User: The target is a ProQ/FINO family protein from an unclassified Ensifer, possibly just one domain of it, and the design is a 77-residue minibinder.

Target: MRDRPSPTRAFKGSSGQVLAREKDVSRGAAINELLTRRIAVLPANVGDPIQPFALGLWKEIRCLLKPELSVSTLRKATGCYVYSRGYQLAMAQPGSVRYDINGLPVETVSDNDRLSAQIIHARLRTGSTRKTP

Starting design: SEEEEEEDAKEDTLAMIEYFEHMVKEVEDDKELAEELLAEMEETLEEFKQANLPEKFIKELEKTLNKLIKEVKKRLQ

In silico complex, binder last:
Amino acid sequence: MRDRPSPTRAFKGSSGQVLAREKDVSRGAAINELLTRRIAVLPANVGDPIQPFALGLWKEIRCLLKPELSVSTLRKATGCYVYSRGYQLAMAQPGSVRYDINGLPVETVSDNDRLSAQIIHARLRTGSTRKTP
Amino acid sequence: SEEEEEEDAKEDTLAMIEYFEHMVKEVEDDKELAEELLAEMEETLEEFKQANLPEKFIKELEKTLNKLIKEVKKRLQ
Repeated sequence: MRDRPSPTRAFKGSSGQVLAREKDVSRGAAINELLTRRIAVLPANVGDPIQPFALGLWKEIRCLLKPELSVSTLRKATGCYVYSRGYQLAMAQPGSVRYDINGLPVETVSDNDRLSAQIIHARLRTGSTRKTP
Repeated sequence: SEEEEEEDAKEDTLAMIEYFEHMVKEVEDDKELAEELLAEMEETLEEFKQANLPEKFIKELEKTLNKLIKEVKKRLQ
């Protein structure tokens, strides 16, 4: 069994990042297009880190929705991004962190949420809606 | 390529199903959120019917989404 890194090491936020692919950037752009301003937490370019959202970020994003657009449209675009393979892989990393709307770290992903992300990522990677017992 | 576009589109539809499965659990007894979620799911169901994806794959998505729709409708009664 391999040694685990110490959870209290001096460096922070450098390990476990997942970098945006072209599709991840496109999903982020689809969200930004619905908002009155762009938000820094979304990847703007291929190679930018995919940054898991802070708990409760939905309410902040919703407040930025263009007034002529429906909340349902924003919720679907956000869901497509959050439940993508790249996002769930970023959530699943050891030491993964959640970020505020400005792209600044605010807390670690809980063990339960990290485990859930691992399970979801595995399902997305196999391309199946069926659950394996 | 067409194959990459199809796989990307499949990933998007699977992500939407994961999102809806999560949201059905999260709305609990909030009637307004449940009604919004129901409208989203019904709109997405119609989008699935028009998707340029293999019919067998789409039928499986529709089956799953219809089960979620029924669950939410039951809560709204």

How does the design sit?

Expert: The structures and outcomes here all come from computation, with nothing measured in a lab. Binder helix 1 makes most of the contacts. Its E11 forms salt bridges with target R27 and R85, and D12 with target K23 and R27. Binder A15, E18, Y19 and H22 surround target Y83, while L14 rests against target G127 and T129. From helix 2, E36 and E40 pair with target R75, and E43 and E47 with target K76.

User: What do D8E, M16E, E18R and E36L do in the first round?

Expert: The predicted effect is strongly negative, and the binder has no reliable placement. Originally, D8 touches target K23, M16 lies against target K76 and C80, and E18 and E36 pair with target R123 and R75. Removing those acids and putting an arginine near R123 plausibly clashes with this positive surface, but no single mutation can be blamed.

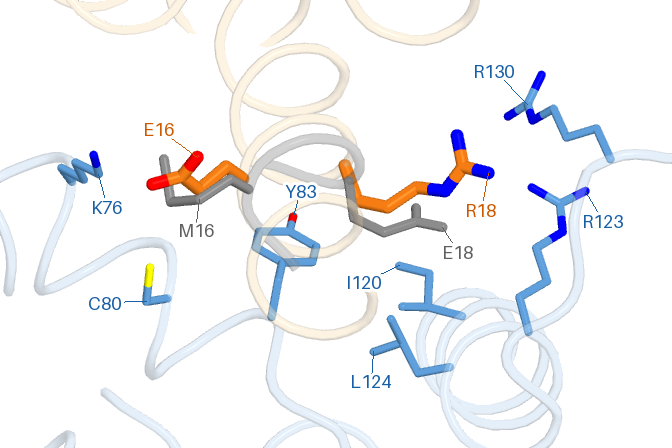
Binder E18R and M16E near target K76, C80, Y83 and R123, with old side chains gray, new ones orange and target residues blue. The close-ups each come from a single predicted structure, whose polar contacts are dashed; the text counts only contacts that most of the models share.

User: What about E18R with E21L, both on helix 1?

Expert: The calculation heavily disfavors them and cannot settle on a pose. Binder E21 only grazes target K131, whereas E18 contacts target Y83, I120 and R123. Repulsion between R18 and R123 is the likelier cause, though E21L may contribute.

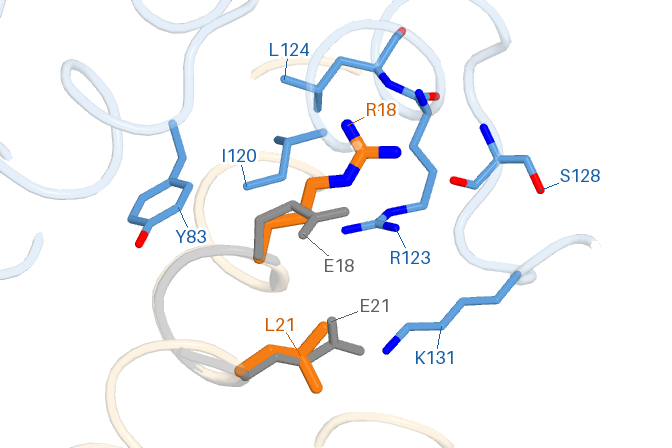
E18R and E21L laid onto the earlier pose, near target Y83, I120, R123 and K131.

User: And E11S, E36K, E40K and T64F?

Expert: They are expected to hurt badly, leaving the binding mode uncertain. Serine cannot replace E11's salt bridges to target R27 and R85, and the helix 2 lysines put positive charge where acids meet target R75. Both are plausible costs. T64, on helix 3, starts with only a faint contact to target T129.

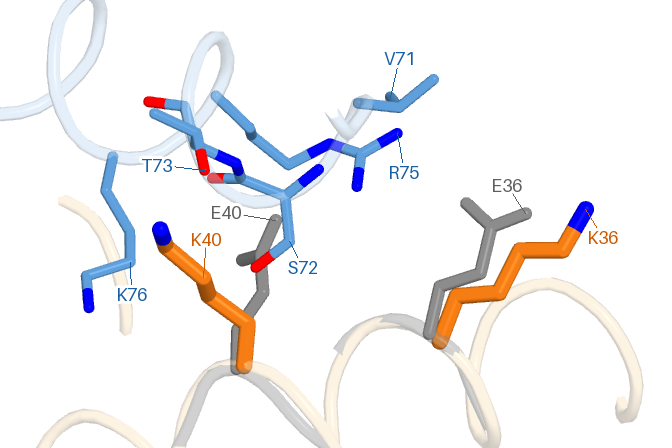
E40K and E36K laid onto the earlier pose, near target S72, R75 and K76.

User: How does E11S fare with E60L?

Expert: This pair is predicted to destabilize the complex. The short S11 hardly reaches target R27 and R85, losing the salt bridges and a hydrogen bond to R85's backbone. Binder M16 also leaves target K76 and C80. Since E60, on helix 3, only brushes target T129 and L60 has no steady partner, position 11 probably matters more.

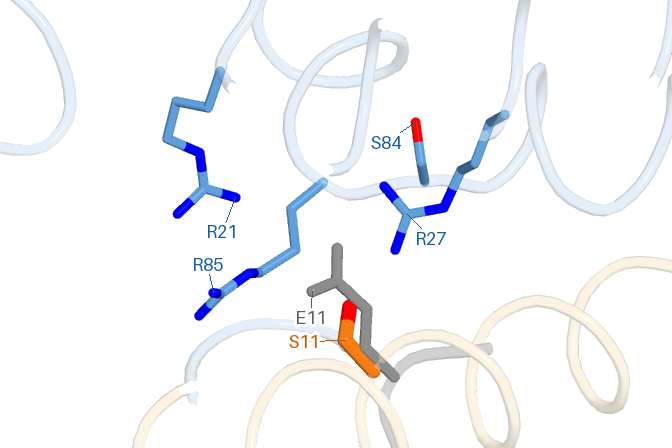
E11S with target R21, R27, S84 and R85.

User: What happens with E11N and E40K?

Expert: The predicted effect is sharply negative, with no dependable pose. Asparagine can form hydrogen bonds but lacks E11's charge, and K40 reverses the charge beside target R75. Weakening the grip of both helices at once may explain the result.

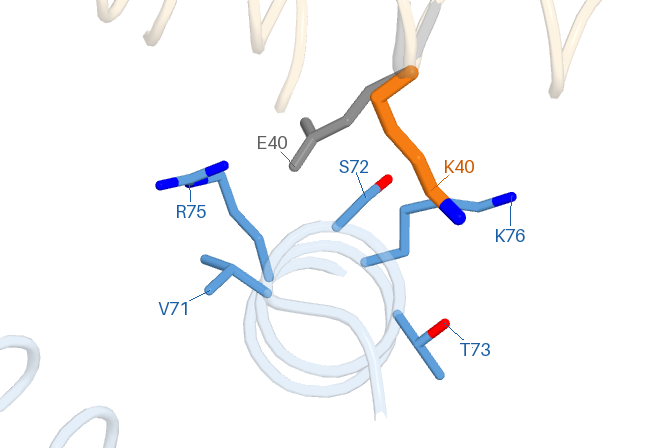
E40K laid onto the earlier pose, near target S72, R75 and K76.

User: How about D12I, L14I, E40P and E43M?

Expert: These are strongly disfavored, and the binder's position becomes unclear. D12, E40 and E43 all give up charges that pair with the target. Proline may also distort helix 2, and isoleucine branches differently from the leucine lying against target G127 and T129. Their separate costs are unknown.

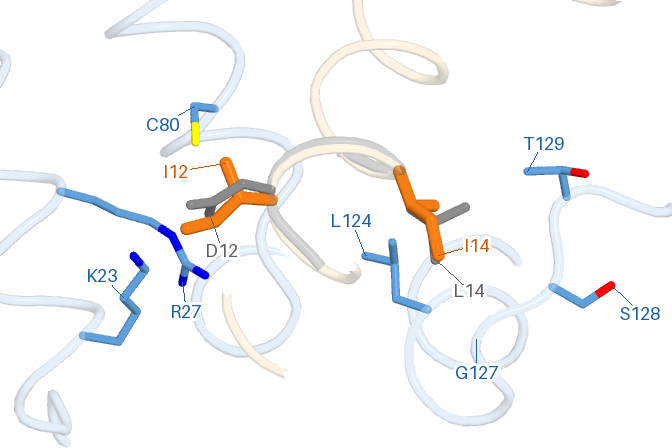
D12I and L14I laid onto the earlier pose, near target K23, R27, C80, G127 and T129.

User: What do E36F and E47S do on helix 2?

Expert: They are expected to hurt, and no trustworthy pose emerges. Neither phenylalanine nor serine can form the salt bridges that E36 and E47 make with target R75 and K76, which suggests that this helix's negative charge is useful.

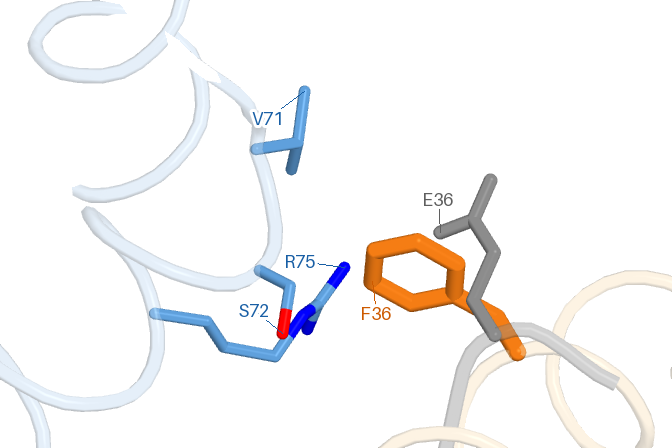
E36F with target V71, S72 and R75.

User: What about K10M and E18I on helix 1?

Expert: The predicted effect is strongly positive, and this design becomes the current lead. K10 has no steady partner, but M10 lies against target S128. I18 gives up the salt bridge yet nestles among target Y83, I120, R123 and L124, a patch whose ring and hydrocarbon chains seem to suit a nonpolar residue. Binder E3, E6 and E7 also gain contact with target R130. The two mutations share the credit.

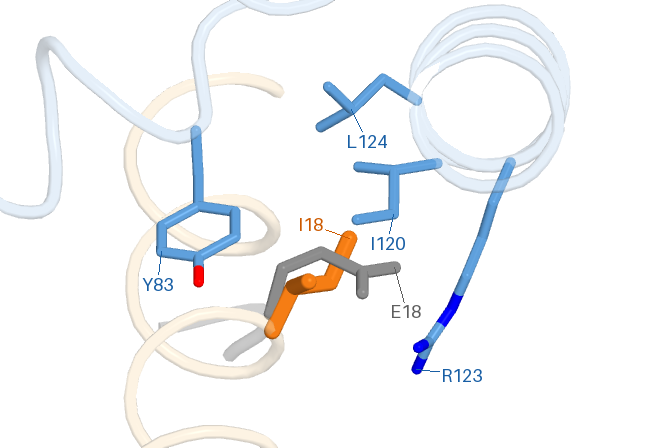
E18I with target Y83, I120, R123 and L124.

User: Building on that lead, what do D8N and L14Q do?

Expert: They are predicted to destabilize the complex severely. N8 loses the lead's salt bridge to target K23. Q14 still touches target L124 and hydrogen-bonds to the backbone of R123, but loses L14's contact with G127. Binder E3 and E7 also stop resting against target R130. A polar side chain may fit poorly at 14, though this round cannot separate the mutations.

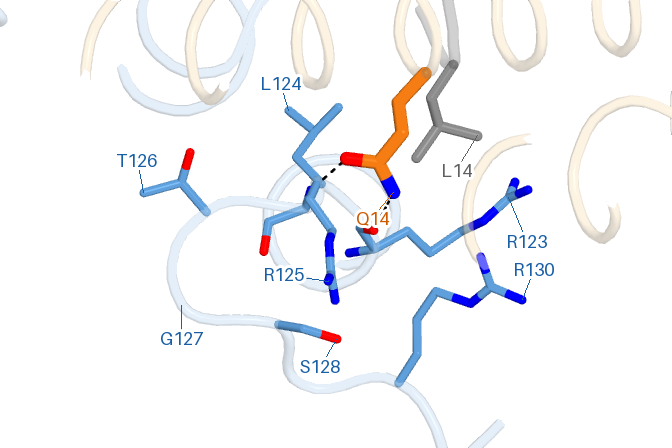
L14Q with target R123, L124, G127 and their neighbors.

User: And E7M with Y19P?

Expert: The calculation strongly disfavors them, and the placement is unresolved. In the lead, E7 hydrogen-bonds to the backbone of target R130, and Y19 covers target R75, G79 and Y83. Proline lacks the backbone hydrogen a helix needs, so it may disrupt helix 1 itself.

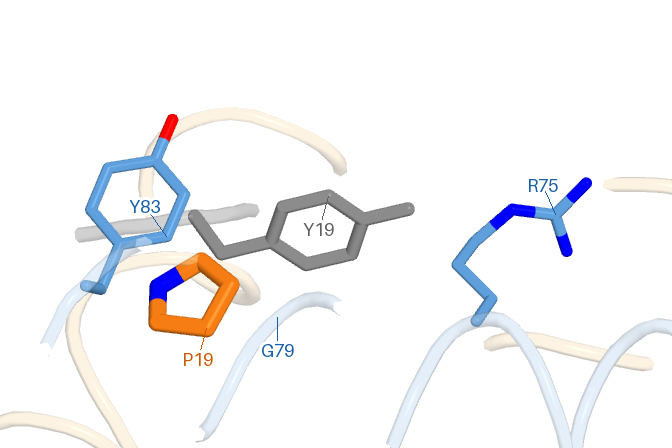
Y19P with target R75, G79 and Y83.

User: How do E6R, E7G, E11Q and D12E fare?

Expert: They are expected to hurt greatly. R6 and G7 both let go of target R130. Q11, similar in size to glutamate but neutral, loses its salt bridges and merely skims target R85 and L124. E12 pairs with target K23 and R27, and binder F57 and L61 reach target T129, but these contacts apparently cannot compensate.

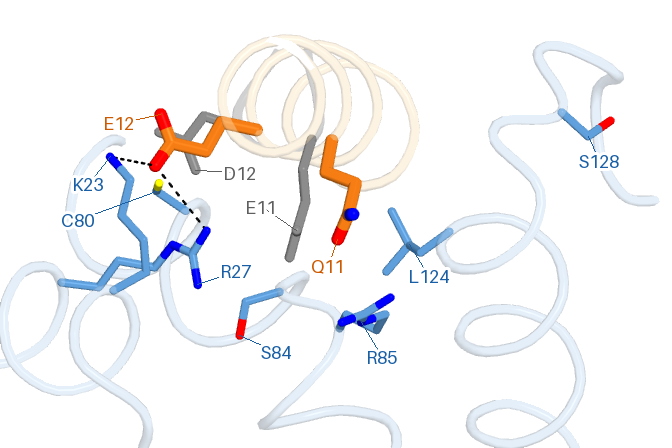
E11Q and D12E near target K23, R27, C80, R85 and L124.

User: What about D8Q and E36V?

Expert: Their predicted effect is negative. Q8 stays against target K23 without the salt bridge, and V36 scarcely reaches target R75, E36's partner. Binder E3 also leaves target R130. The combined losses may be responsible, with little gained in exchange.

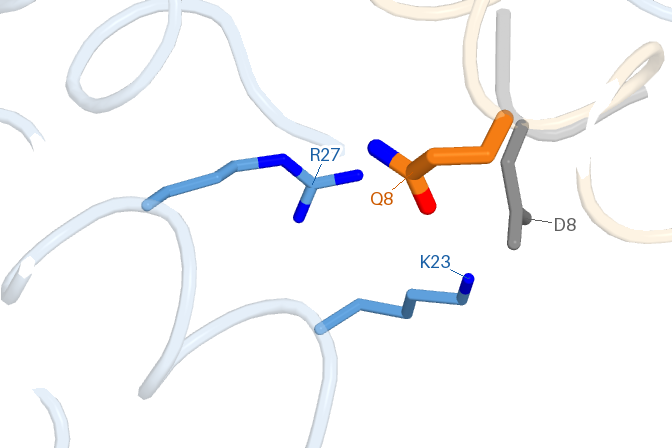
D8Q with target K23 and R27.

User: What comes of F20Y and T64K?

Expert: The calculation favors them, so both enter the current lead. The contacts do not explain why. Neither original residue has a steady partner; now Y20, on helix 1, just grazes target K76, and K64 sits near the like-charged target R123. Binder E11 even loses its hydrogen bond to target R85's backbone.

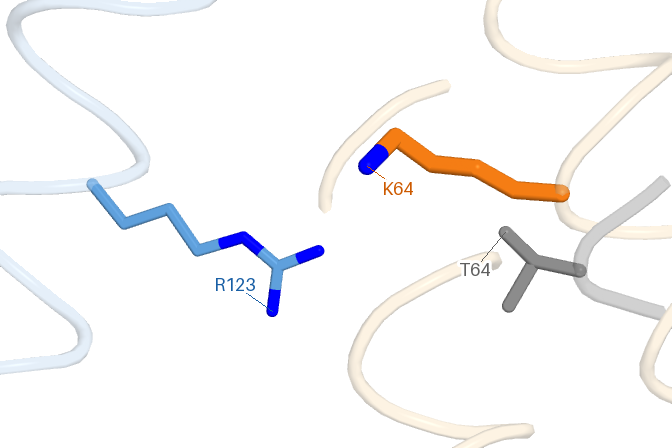
T64K with target R123.

User: From there, how do E43Q and K64R do?

Expert: They are predicted to destabilize the complex. Q43 keeps only a faint touch on target K76 in place of a salt bridge, and R64 has no steady target contact. Binder E11 regains its backbone hydrogen bond but loses its bridge to target R27, and I18 leaves target I120. The weaker charge pairing is a reasonable suspect.

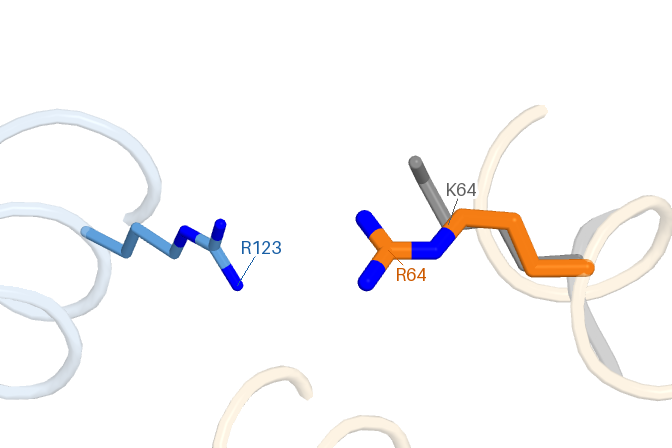
K64R with target R123.

User: What about D8N, D12N, Y19T and H22K, all on helix 1?

Expert: Together they are expected to help, and all join the current lead. N8 loses a salt bridge to target R21 but stays against K23. N12 trades its bridges to target K23 and R27 for a hydrogen bond to R27 and contact with C80. The smaller T19 still touches target R75 and Y83, and K22 stays on Y83.

Elsewhere, binder M23 reaches target R75, L14 reaches target R123 and E11 hydrogen-bonds to target R85's backbone, while E36 loses its salt bridge. Helix 1 may be seating better, though no mutation is isolated. D8N's presence here also suggests L14Q is the larger problem in their earlier pairing.

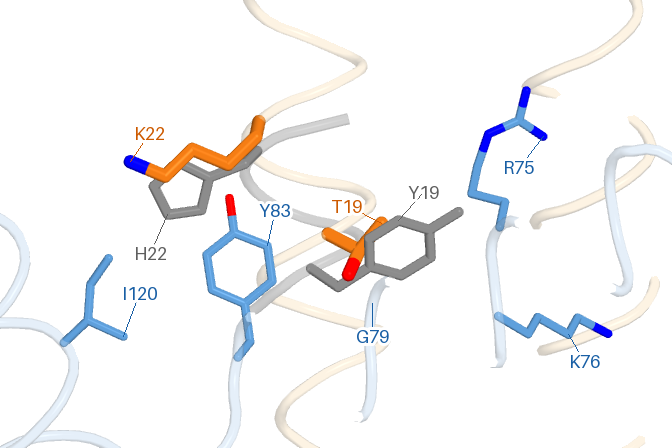
Y19T and H22K with target R75, K76, G79, Y83 and I120.

User: And L14Q with E26K?

Expert: The predicted effect is strongly negative, with no convincing pose. In the lead, L14 fits against target R123, L124 and G127, while E26 has no steady partner. Glutamine again looks poorly suited to position 14, although E26K's added positive charge may contribute.

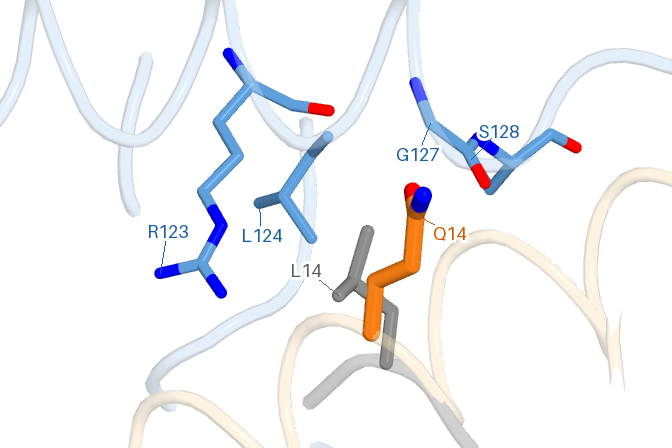
L14Q laid onto the earlier pose, near target R123, L124, G127 and S128.

User: Which design is best overall?

Expert: The current lead, which carries D8N, K10M, D12N, E18I, Y19T, F20Y, H22K and T64K. The calculation strongly favors it over the start, and its predicted interface is confident.

Final design: SEEEEEENAMENTLAMIITYEKMVKEVEDDKELAEELLAEMEETLEEFKQANLPEKFIKELEKKLNKLIKEVKKRLQ

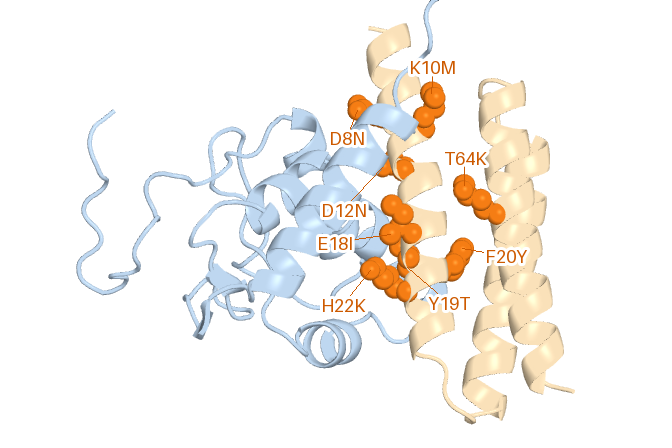
The final complex, with the target pale blue, the binder pale orange and side chains that differ from the start as orange spheres.

User: So what does this target want from a binder?

Expert: The predictions favor a helix with a nonpolar patch, flanked by well-placed acids. Binder L14 and I18 cover the area around target R123 and L124, A15 and I18 lie against target Y83, and M10 meets target S128. Glutamate is preferred at binder position 11 for target R27 and R85, at 40 for R75, at 43 and 47 for K76, and at 6 and 7 for R130.

Not every salt bridge is needed: the best design has neutral asparagines at 8 and 12, and its E36 no longer pairs with the target. Position 19 accepts threonine as well as tyrosine.

The calculation disfavors designs with a neutral residue at 11, glutamine at 14, arginine at 18, lysine facing target R75, or proline within the contacting helices. Because every round combines mutations, these preferences remain inferences.